Learning a Minibinder Interface, One Candidate at a Time

The target is the Fe-S metabolism associated domain protein from Microbacteriaceae.

Target sequence: MEECQSPVFMFVEVVDGDVHVHAQAPAEAPTSRGFASILAQGLEGLPAEEVLAVPDDYPSTIGLDAAVSPLRMRGMTAMLGRVKRQVRERLAG

Starting binder sequence: SEKEAAKLFAAIVKGDEEKKDELKELFKKNGQSWLFNIFSVFLKLRKENGDEEADEFLAAFAAAAEQ

This is the structural model for those sequences.
């Protein structure tokens, strides 16, 4: 079913080719809020091409599967997919 | 090289923040600024807040880099 079940709202802008990410989560979901904020800060201001080039499975690429649960890994992966989808939509517009 | 990056990761995690600029430039040359940025966020969370989740992430990140 939907891989991203986290109640995280992500809003992405592309301004002069640079990506800006805004992420919000409900207070009772602090784990999702933390990772969304980390991803938003990590991608903030980067060229759209670089953001789209981030591996879709980046948490596994950097070895986090040894330290975090599969549920967290799927949430992190889903958040990147949402960012990339919005970047592509902004570029298509 | 990847081995050089792994040494820089480990040193920075252990507190050698002088190596951050070297690592940043290495990743920038490879088009991987996103990776350095995420790493830097975790370093900030640990430094500013004593964040235990950041400690666990940095330990896992450093271990993965050594492989």
């Amino acid at each position: 079913m939907e891989e991203c079940q986290s109640p995280v709202f992500m809003f992405v802008e592309v301004v002069d080719g640079d990506v800006h990410v805004h992420a919000q989560a409900p207070a009772e979901a602090p784990t999702s809020r933390g990772f969304a904020s980390i991803l938003a800060q990590g991608l903030e201001g980067l060229p759209a091409e670089e953001v789209l080039a981030v591996p879709d499975d980046y948490p596994s690429t950097i070895g986090l599967d040894a330290a975090v649960s599969p549920l967290r890994m799927r949430g992190m992966t889903a958040m990147l997919g949402r960012v990339k989808r919005q970047v592509r939509e902004r570029l298509a517009g | 090289s990847e081995k050089e990056a792994a040494k820089l990761f480990a040193a920075i995690v252990k507190g050698d923040e002088e190596k951050k600029d070297e690592l940043k430039e290495l990743f920038k040359k490879n088009g991987q600024s996103w990776l350095f940025n995420i790493f830097s966020v975790f370093l900030k969370l640990r430094k500013e807040n004593g964040d235990e989740e950041a400690d666990e992430f940095l330990a896992a990140f450093a271990a993965a880099a050594e492989q």

Every structure and every binding outcome described here is computed; nothing has been measured in a laboratory.

1. What happens when a charged residue away from the contact surface becomes greasy? The first candidate carries K20->L in the binder's second helix, where K20 has no lasting contact with the target. Predicted binding is about the same, so the starting design remains the running best. L20 finds no steady target contact either. The likely reason is simple: a side chain that meets nothing on the target has little direct influence on the interface, whether charged or hydrophobic.

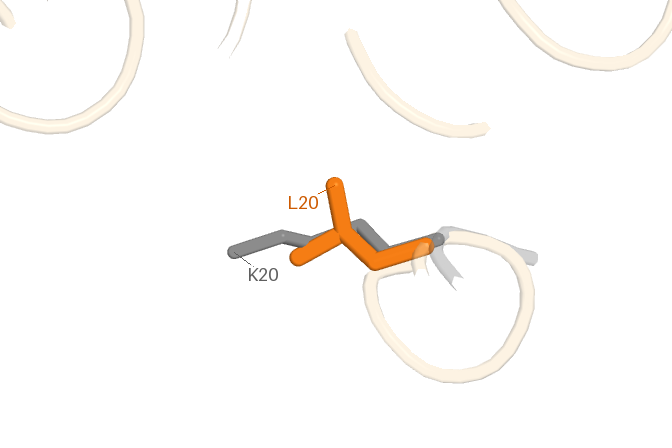
K20->L on the binder, with the old side chain in gray, the new one in orange and target residues in blue, though none is close enough to be drawn here. Throughout, dashed lines are the polar contacts of just the one model drawn; the text counts only contacts that most of the models share.

2. Can the binder's third helix take three new side chains at once? This candidate combines S33->M + I38->V + F42->M. In the running best, the backbone of S33 hydrogen-bonds to target E50, I38 packs against target Y58, and F42 packs against target I38. Predicted binding is weaker, and the substitutions are not kept. The model no longer places the binder reliably, so there are no new contacts to interpret. One possible factor is the loss of hydrophobic bulk at position 38, but the three changes cannot be separated.

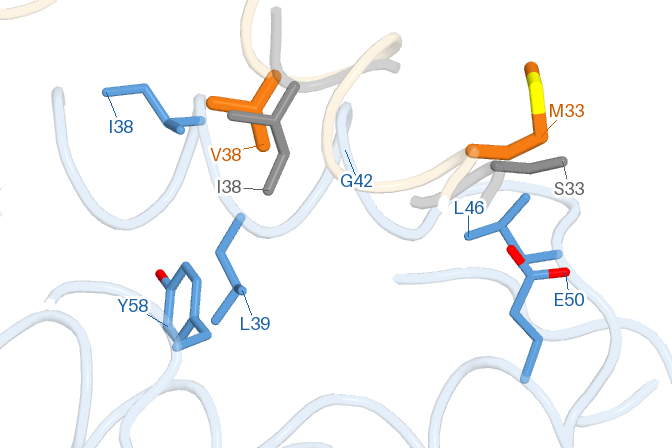
I38->V and S33->M on the binder, drawn with target residues I38, L39, G42, L46, E50 and Y58.

3. Would methionine serve as well as phenylalanine on the binder's fourth helix? The candidate is K24->R + F57->M + F61->M. Before the change, F57 packs against target L64 and F61 against target I62, while K24, on helix 2, has no steady contact. Predicted binding is far stronger, and all three substitutions carry forward. M57 now reaches target F35, L64 and V68, and M61 touches both I62 and L64. Methionine's flexible, hydrophobic side chain probably suits this greasy surface, though the bundle does not show how much each substitution contributes. R24 still touches nothing steadily.

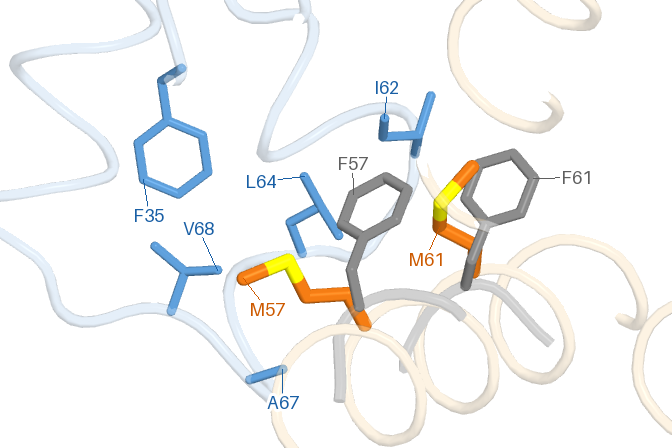
F57->M and F61->M on the binder, drawn with target residues F35, I62, L64, A67 and V68.

4. How much does the interface depend on the aromatic ring at position 42? Here F42->L is paired with A64->G. F42, on helix 3, packs against target I38; A64, near the end of helix 4, only grazes target I62 and G63. Predicted binding is essentially unchanged, so the running best stays as it was. L42 makes only slight contact with target I38, and G64 has no steady contact. Leucine is still hydrophobic, which may be why the smaller side chain is tolerated, but an effect of one substitution could be hiding an opposite effect of the other.

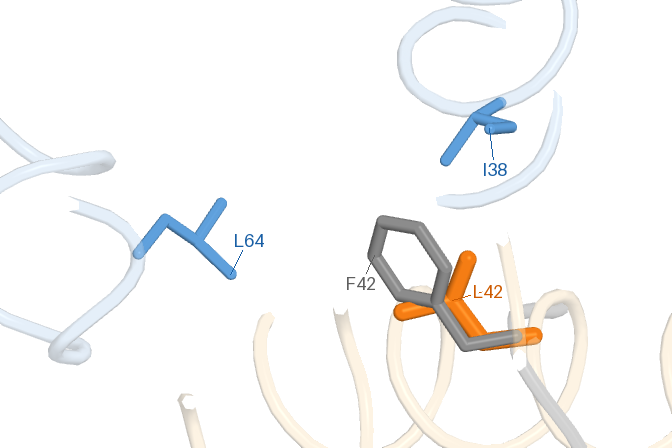
F42->L on the binder, drawn with target residues I38 and L64.

5. Can a small acid stand in for a large aromatic? The only substitution is W34->D, near the start of the binder's third helix. W34 packs against target E50, V54, P55, Y58 and I62, and its backbone hydrogen-bonds to E50. The candidate's predicted binding is far weaker, and W34 stays. No dependable placement remains from which to read contacts for D34. The likely cause is that aspartate brings negative charge and little bulk to a largely hydrophobic site that also lies beside the acidic E50.

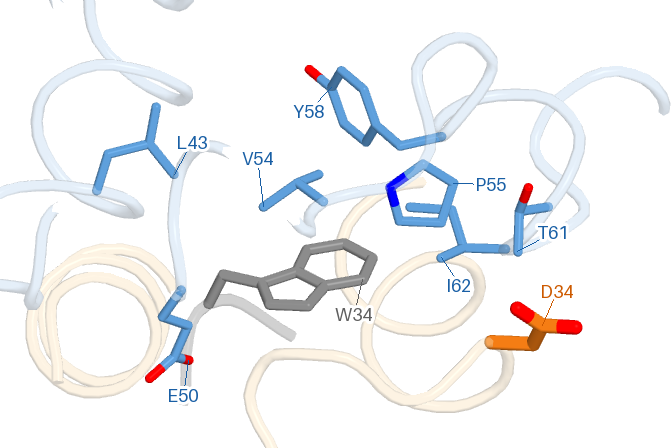
W34->D on the binder, with the variant laid onto the earlier design's pose and target residues L43, E50, V54, P55, Y58, T61 and I62 drawn.

6. Do close chemical relatives fill the same places? This candidate joins N37->Q + I38->V on helix 3 with A60->S on helix 4. The side chain of N37 hydrogen-bonds to the backbone of target G42 and packs there; binder I38 packs against target Y58; A60 lightly touches target I62, G63, A66 and A67. Predicted binding is far weaker, and none of the three is adopted. The computed complex loses its definition, leaving no trustworthy new contacts. Glutamine keeps asparagine's amide but is longer, so a poorer fit beside G42 is plausible, though unproven within this bundle.

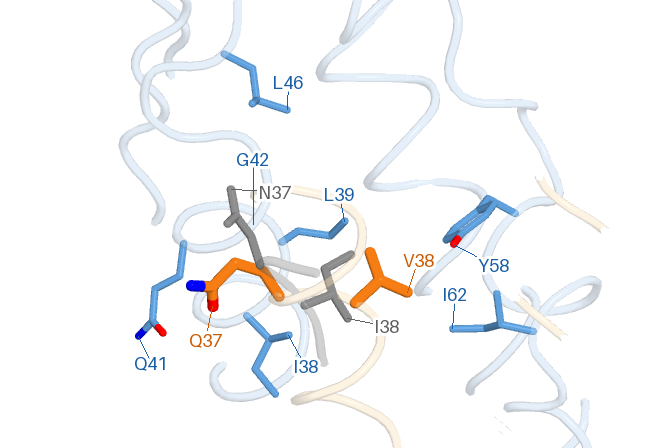
N37->Q and I38->V on the binder, drawn with target residues I38, L39, Q41, G42, L46, Y58 and I62.

7. Is a purely hydrophobic side chain best at position 41? V41->T is tested alone. V41 lies on helix 3 and packs against target I38 and Q41. With threonine, predicted binding is stronger, and the substitution joins the running best. T41 still packs against target I38, but its packing on target Q41 is no longer seen. The contacts therefore do not explain the gain. Threonine is close to valine in size and adds a polar hydroxyl, which may suit a site bordered by both an isoleucine and a glutamine.

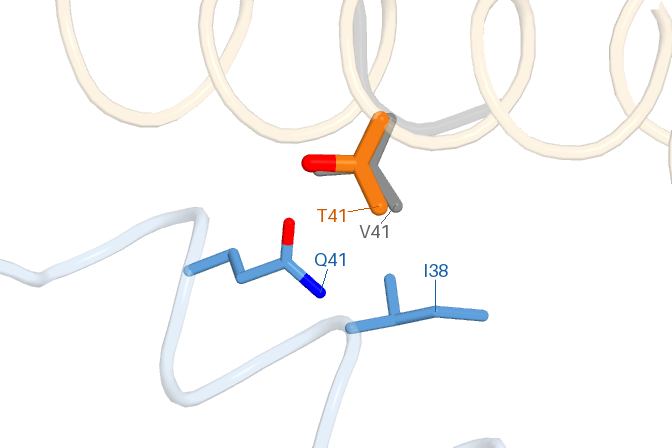
V41->T on the binder, drawn with target residues I38 and Q41.

8. Does a side chain that reaches more of the target always help? The candidate is I38->M + E53->D + A64->P. Binder I38 packs against target Y58, E53 on helix 4 forms a salt bridge with target R72, and A64 brushes target I62 and G63. Predicted binding is far weaker, so the running best is unchanged. M38 actually touches more, reaching target I38, L39, G42, L43, Y58 and I62. Yet the whole pose shifts: D53 loses the salt bridge, P64 has no steady contact, and W34 and L35 both lose their packing on target I62. Aspartate keeps the charge of glutamate but is shorter, which may explain the lost bridge; the overall drop belongs to the bundle.

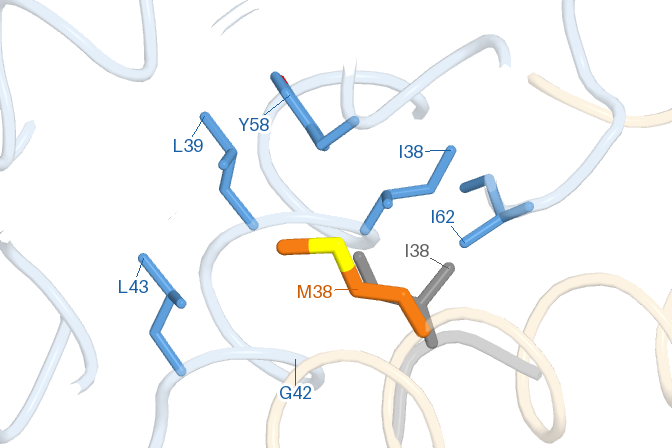
I38->M on the binder, drawn with target residues I38, L39, G42, L43, Y58 and I62.

9. Can a residue that never touches the target still matter? N49->D sits at the end of the binder's third helix, where N49 makes no steady target contact. Predicted binding is far weaker, and N49 is retained. The complex is no longer placed with confidence, so D49 offers no contacts to read. Nothing at the interface explains the drop. The substitution does add negative charge to an already acidic stretch of the binder, which might disturb the binder itself, but that is only a possibility.

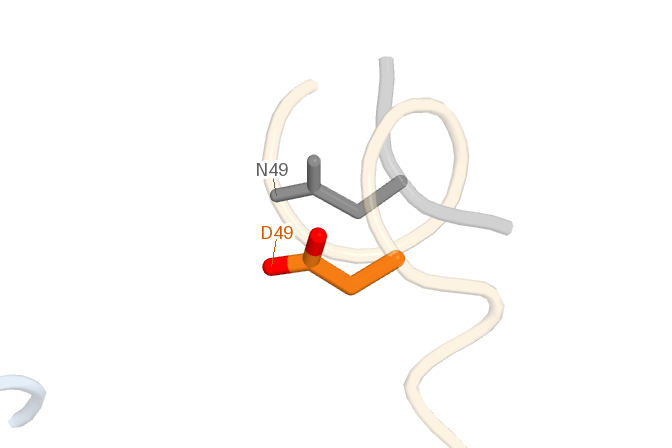
N49->D on the binder, with no target residue close enough to be drawn.

10. What if two central positions on helix 3 become small and polar? This candidate has W34->T + N37->S. W34 packs against target V54, P55, Y58 and I62 and has a backbone hydrogen bond to target E50; the N37 side chain hydrogen-bonds to the backbone of target G42. Predicted binding is far weaker, and both original residues stay. The prediction gives no reliable arrangement for T34 or S37. Threonine is far smaller than tryptophan and has no aromatic ring, so lost hydrophobic cover is a reasonable inference, with the share due to S37 unknown.

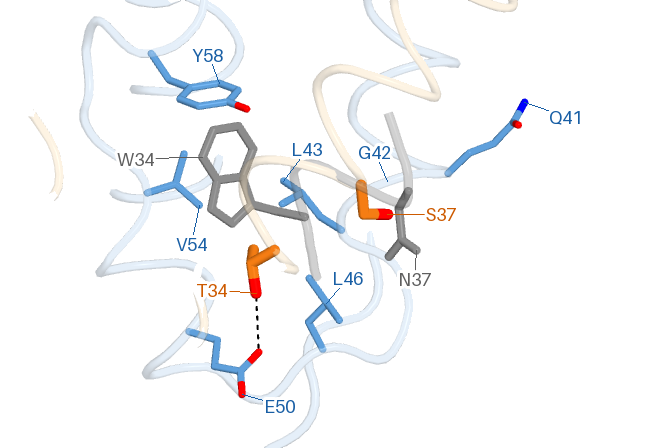
W34->T and N37->S on the binder, drawn with target residues Q41, G42, L43, L46, E50, V54 and Y58.

11. Is there room for a side chain in the loop before helix 3? G31->T tests this alone. G31 makes only slight contact with target E50. Predicted binding is far weaker, and the glycine is kept. The model cannot settle on a pose for the threonine version. Since glycine has no side chain, the added bulk of threonine may disturb the loop or its close approach to the target, though the faint original contact cannot tell these apart.

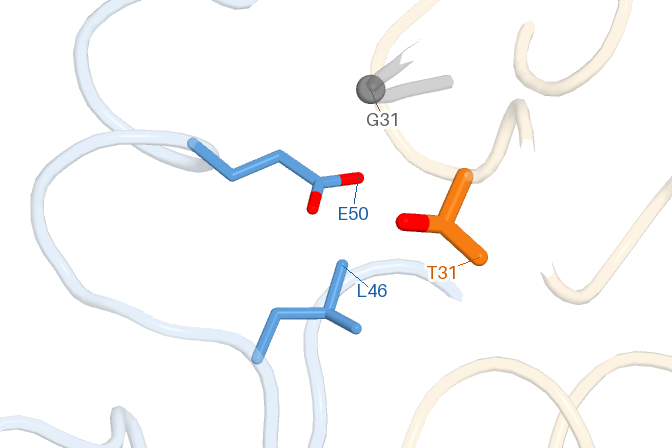
G31->T on the binder, with the variant laid onto the earlier design's pose and target residues L46 and E50 drawn.

12. Could a long, positively charged side chain replace the tryptophan? The candidate pairs W34->R with I38->V. W34 still covers target V54, P55, Y58 and I62, with its backbone bonded to target E50, and binder I38 packs against target Y58. Predicted binding is far weaker, and neither substitution is taken up. Again no clear pose emerges. Arginine has length, and acidic E50 is nearby, but it lacks tryptophan's broad hydrophobic ring; that is a likely cost, although valine at position 38 may contribute too.

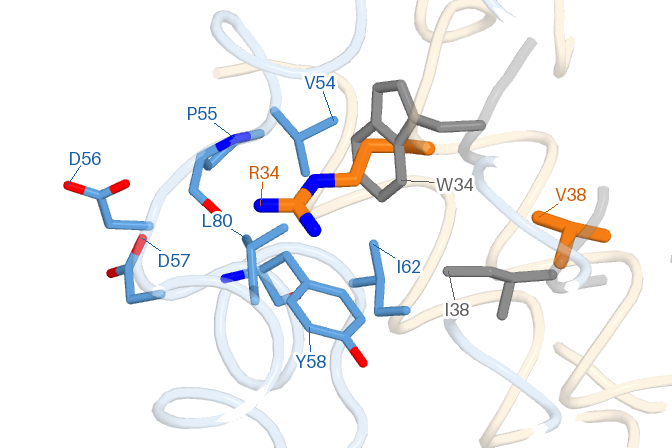
W34->R and I38->V on the binder, with the variant laid onto the earlier design's pose and target residues V54, P55, D56, D57, Y58, I62 and L80 drawn.

13. What does a longer side chain do near the end of helix 4? A64->K is combined with L35->I on helix 3. A64 barely meets target I62 and G63, while L35 packs against target I62. Predicted binding is stronger, and both substitutions enter the running best. K64 now packs against target I62 and G63, and I35 keeps its contact with I62. Elsewhere, binder I38 gains target I62, F42 gains F35, and M57 gains A67. Lysine's long carbon chain probably provides the extra cover at position 64, but the improvement cannot be assigned to either substitution alone.

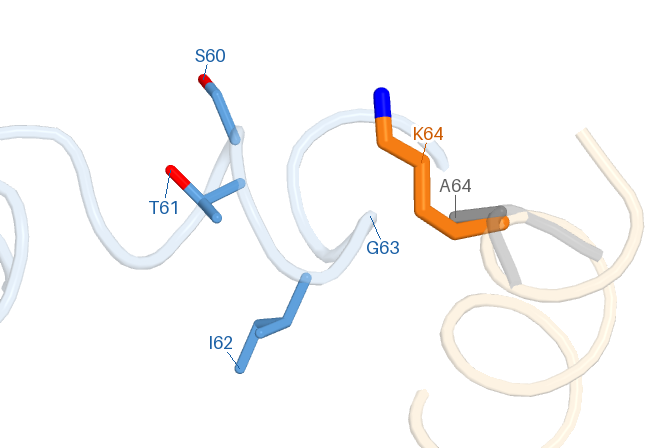
A64->K on the binder, drawn with target residues S60, T61, I62 and G63.

14. Can the new lysine be shortened while an aromatic returns at position 61? The candidate is G31->S + M61->F + K64->S. G31 lightly touches target E50, M61 packs against target I62 and L64, and K64 packs against I62 and G63. Predicted binding is far weaker, leaving the running best in place. S31 still touches E50 lightly, F61 keeps I62 but loses L64, and S64 has only faint contact with T61, I62 and G63. I35 also loses I62, and F42 loses F35. Serine's short side chain plausibly gives up lysine's cover, but three changes share the result.

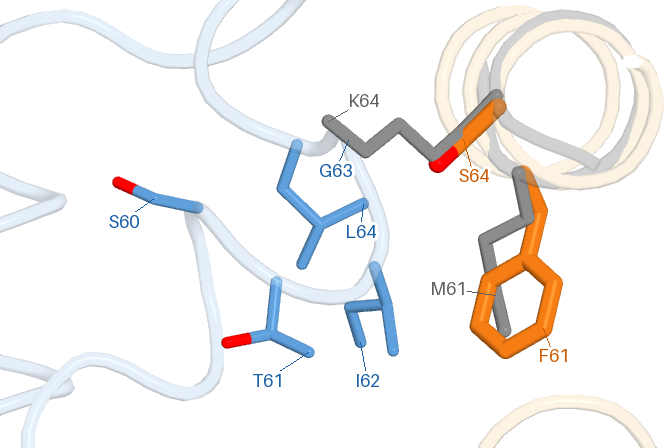
K64->S and M61->F on the binder, drawn with target residues S60, T61, I62, G63 and L64.

15. Will other hydrophobic side chains do along helix 3? This candidate has W34->V + I38->L + L45->I. W34 packs against target V54, P55, Y58 and I62; binder I38 against target I38, Y58 and I62; L45 only skims target I38. Predicted binding is far weaker, and all three originals remain. There is no dependable pose to inspect. Valine is hydrophobic but much smaller than tryptophan, so greasiness without size may not be enough at position 34. The other two substitutions keep this from being a clean test.

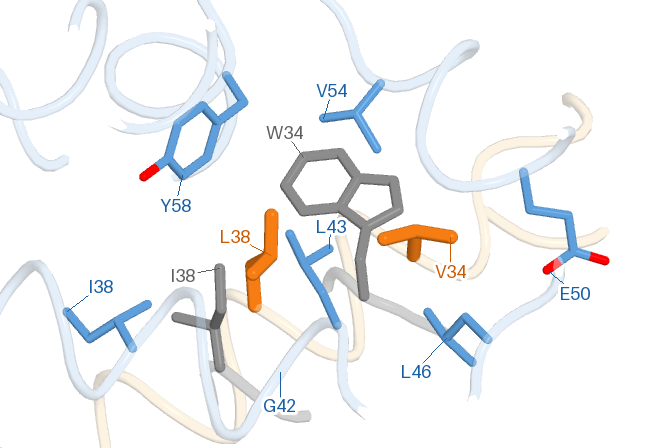
W34->V and I38->L on the binder, drawn with target residues I38, G42, L43, L46, E50, V54 and Y58.

16. Does the charge near the binder's tail matter? E66->A is the sole substitution, one residue from the end of the chain, where E66 has no steady target contact. Predicted binding is far weaker, and the glutamate stays. The predicted complex becomes uncertain, and A66 gives no contacts to compare. The substitution removes a negative charge, but the interface offers no explanation for so large an effect.

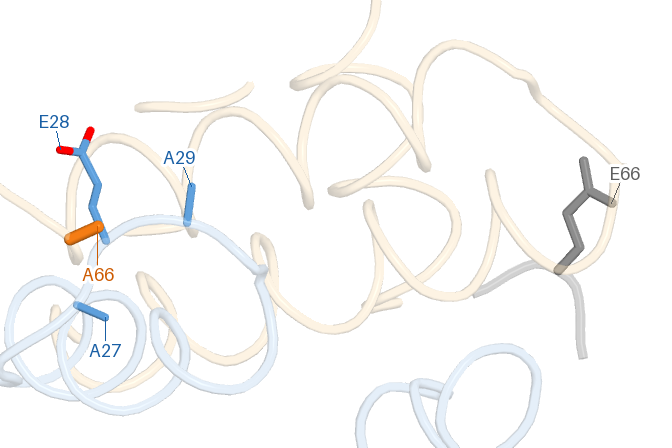
E66->A on the binder, with the variant laid onto the earlier design's pose and target residues A27, E28 and A29 drawn.

17. Can position 61 carry a positive charge? M61->R is joined by I35->V. M61 packs against target I62 and L64, and I35 packs against target I62. Predicted binding is far weaker, and the running best keeps both residues. No firm placement is predicted for the new side chains. Putting a charge where methionine met two hydrophobic target residues is a likely penalty, though the smaller valine at position 35 could also play a part.

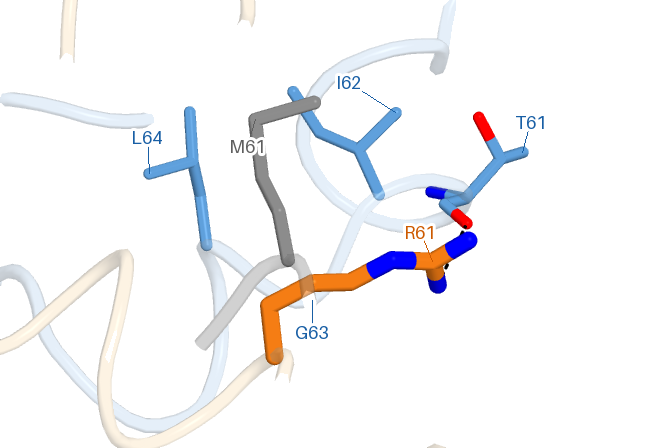
M61->R on the binder, drawn with target residues T61, I62, G63 and L64.

18. Can added bulk on helix 4 make up for a lost charge? The candidate is L45->I + E53->Y + A60->I. L45 skims target I38, E53 holds its salt bridge with target R72, and A60 lightly touches target I62, G63, A66 and A67. Predicted binding is far weaker, and none of these substitutions is kept. I45 packs against target I38 and I60 against G63, A66 and A67, but Y53 only grazes F35 and the salt bridge is gone. F42 loses F35 and L64, and M57 loses V68. Uncharged tyrosine cannot replace glutamate's ionic contact, a plausible part of the drop.

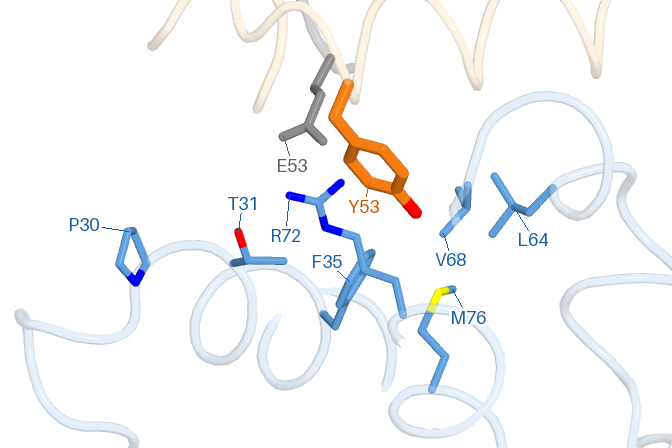
E53->Y on the binder, drawn with target residues P30, T31, F35, L64, V68, R72 and M76.

The overall best is the candidate from paragraph 13, which carries K24->R + L35->I + V41->T + F57->M + F61->M + A64->K. Its predicted binding is far stronger than that of the starting design.

Final binder sequence: SEKEAAKLFAAIVKGDEEKKDELRELFKKNGQSWIFNIFSTFLKLRKENGDEEADEMLAAMAAKAEQ

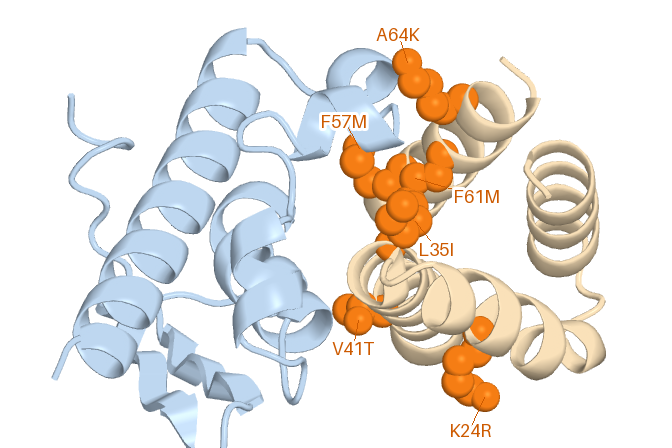
The whole final complex, with the target in pale blue, the binder in pale orange and the side chains that differ from the start shown as orange spheres.

What does this target want from a binder? The predictions favor a hydrophobic face on helices 3 and 4, fixed by a few polar contacts. At position 34, keep tryptophan against target V54, P55, Y58 and I62: aspartate fails alone, and threonine, arginine and valine all fail in combinations. At 38, isoleucine is the safest choice, though valine, leucine and methionine were never tested alone. Methionine at 57 and 61 suits the surface around target F35, I62, L64 and V68; at 61, phenylalanine and arginine both appear in much weaker bundles.

Keep asparagine at 37 for target G42 and glutamate at 53 for target R72, with the caution that their replacements also came in company. Threonine is favored at 41, and lysine at 64 looks useful beside target I62 and G63. Avoid threonine at G31, and do not assume that residues away from the interface are free to change: K20->L is neutral, but N49->D and E66->A are each predicted to be very costly. Finally, do not judge a substitution by its own contacts alone, since methionine at 38 touches more of the target in a candidate whose predicted binding is far weaker.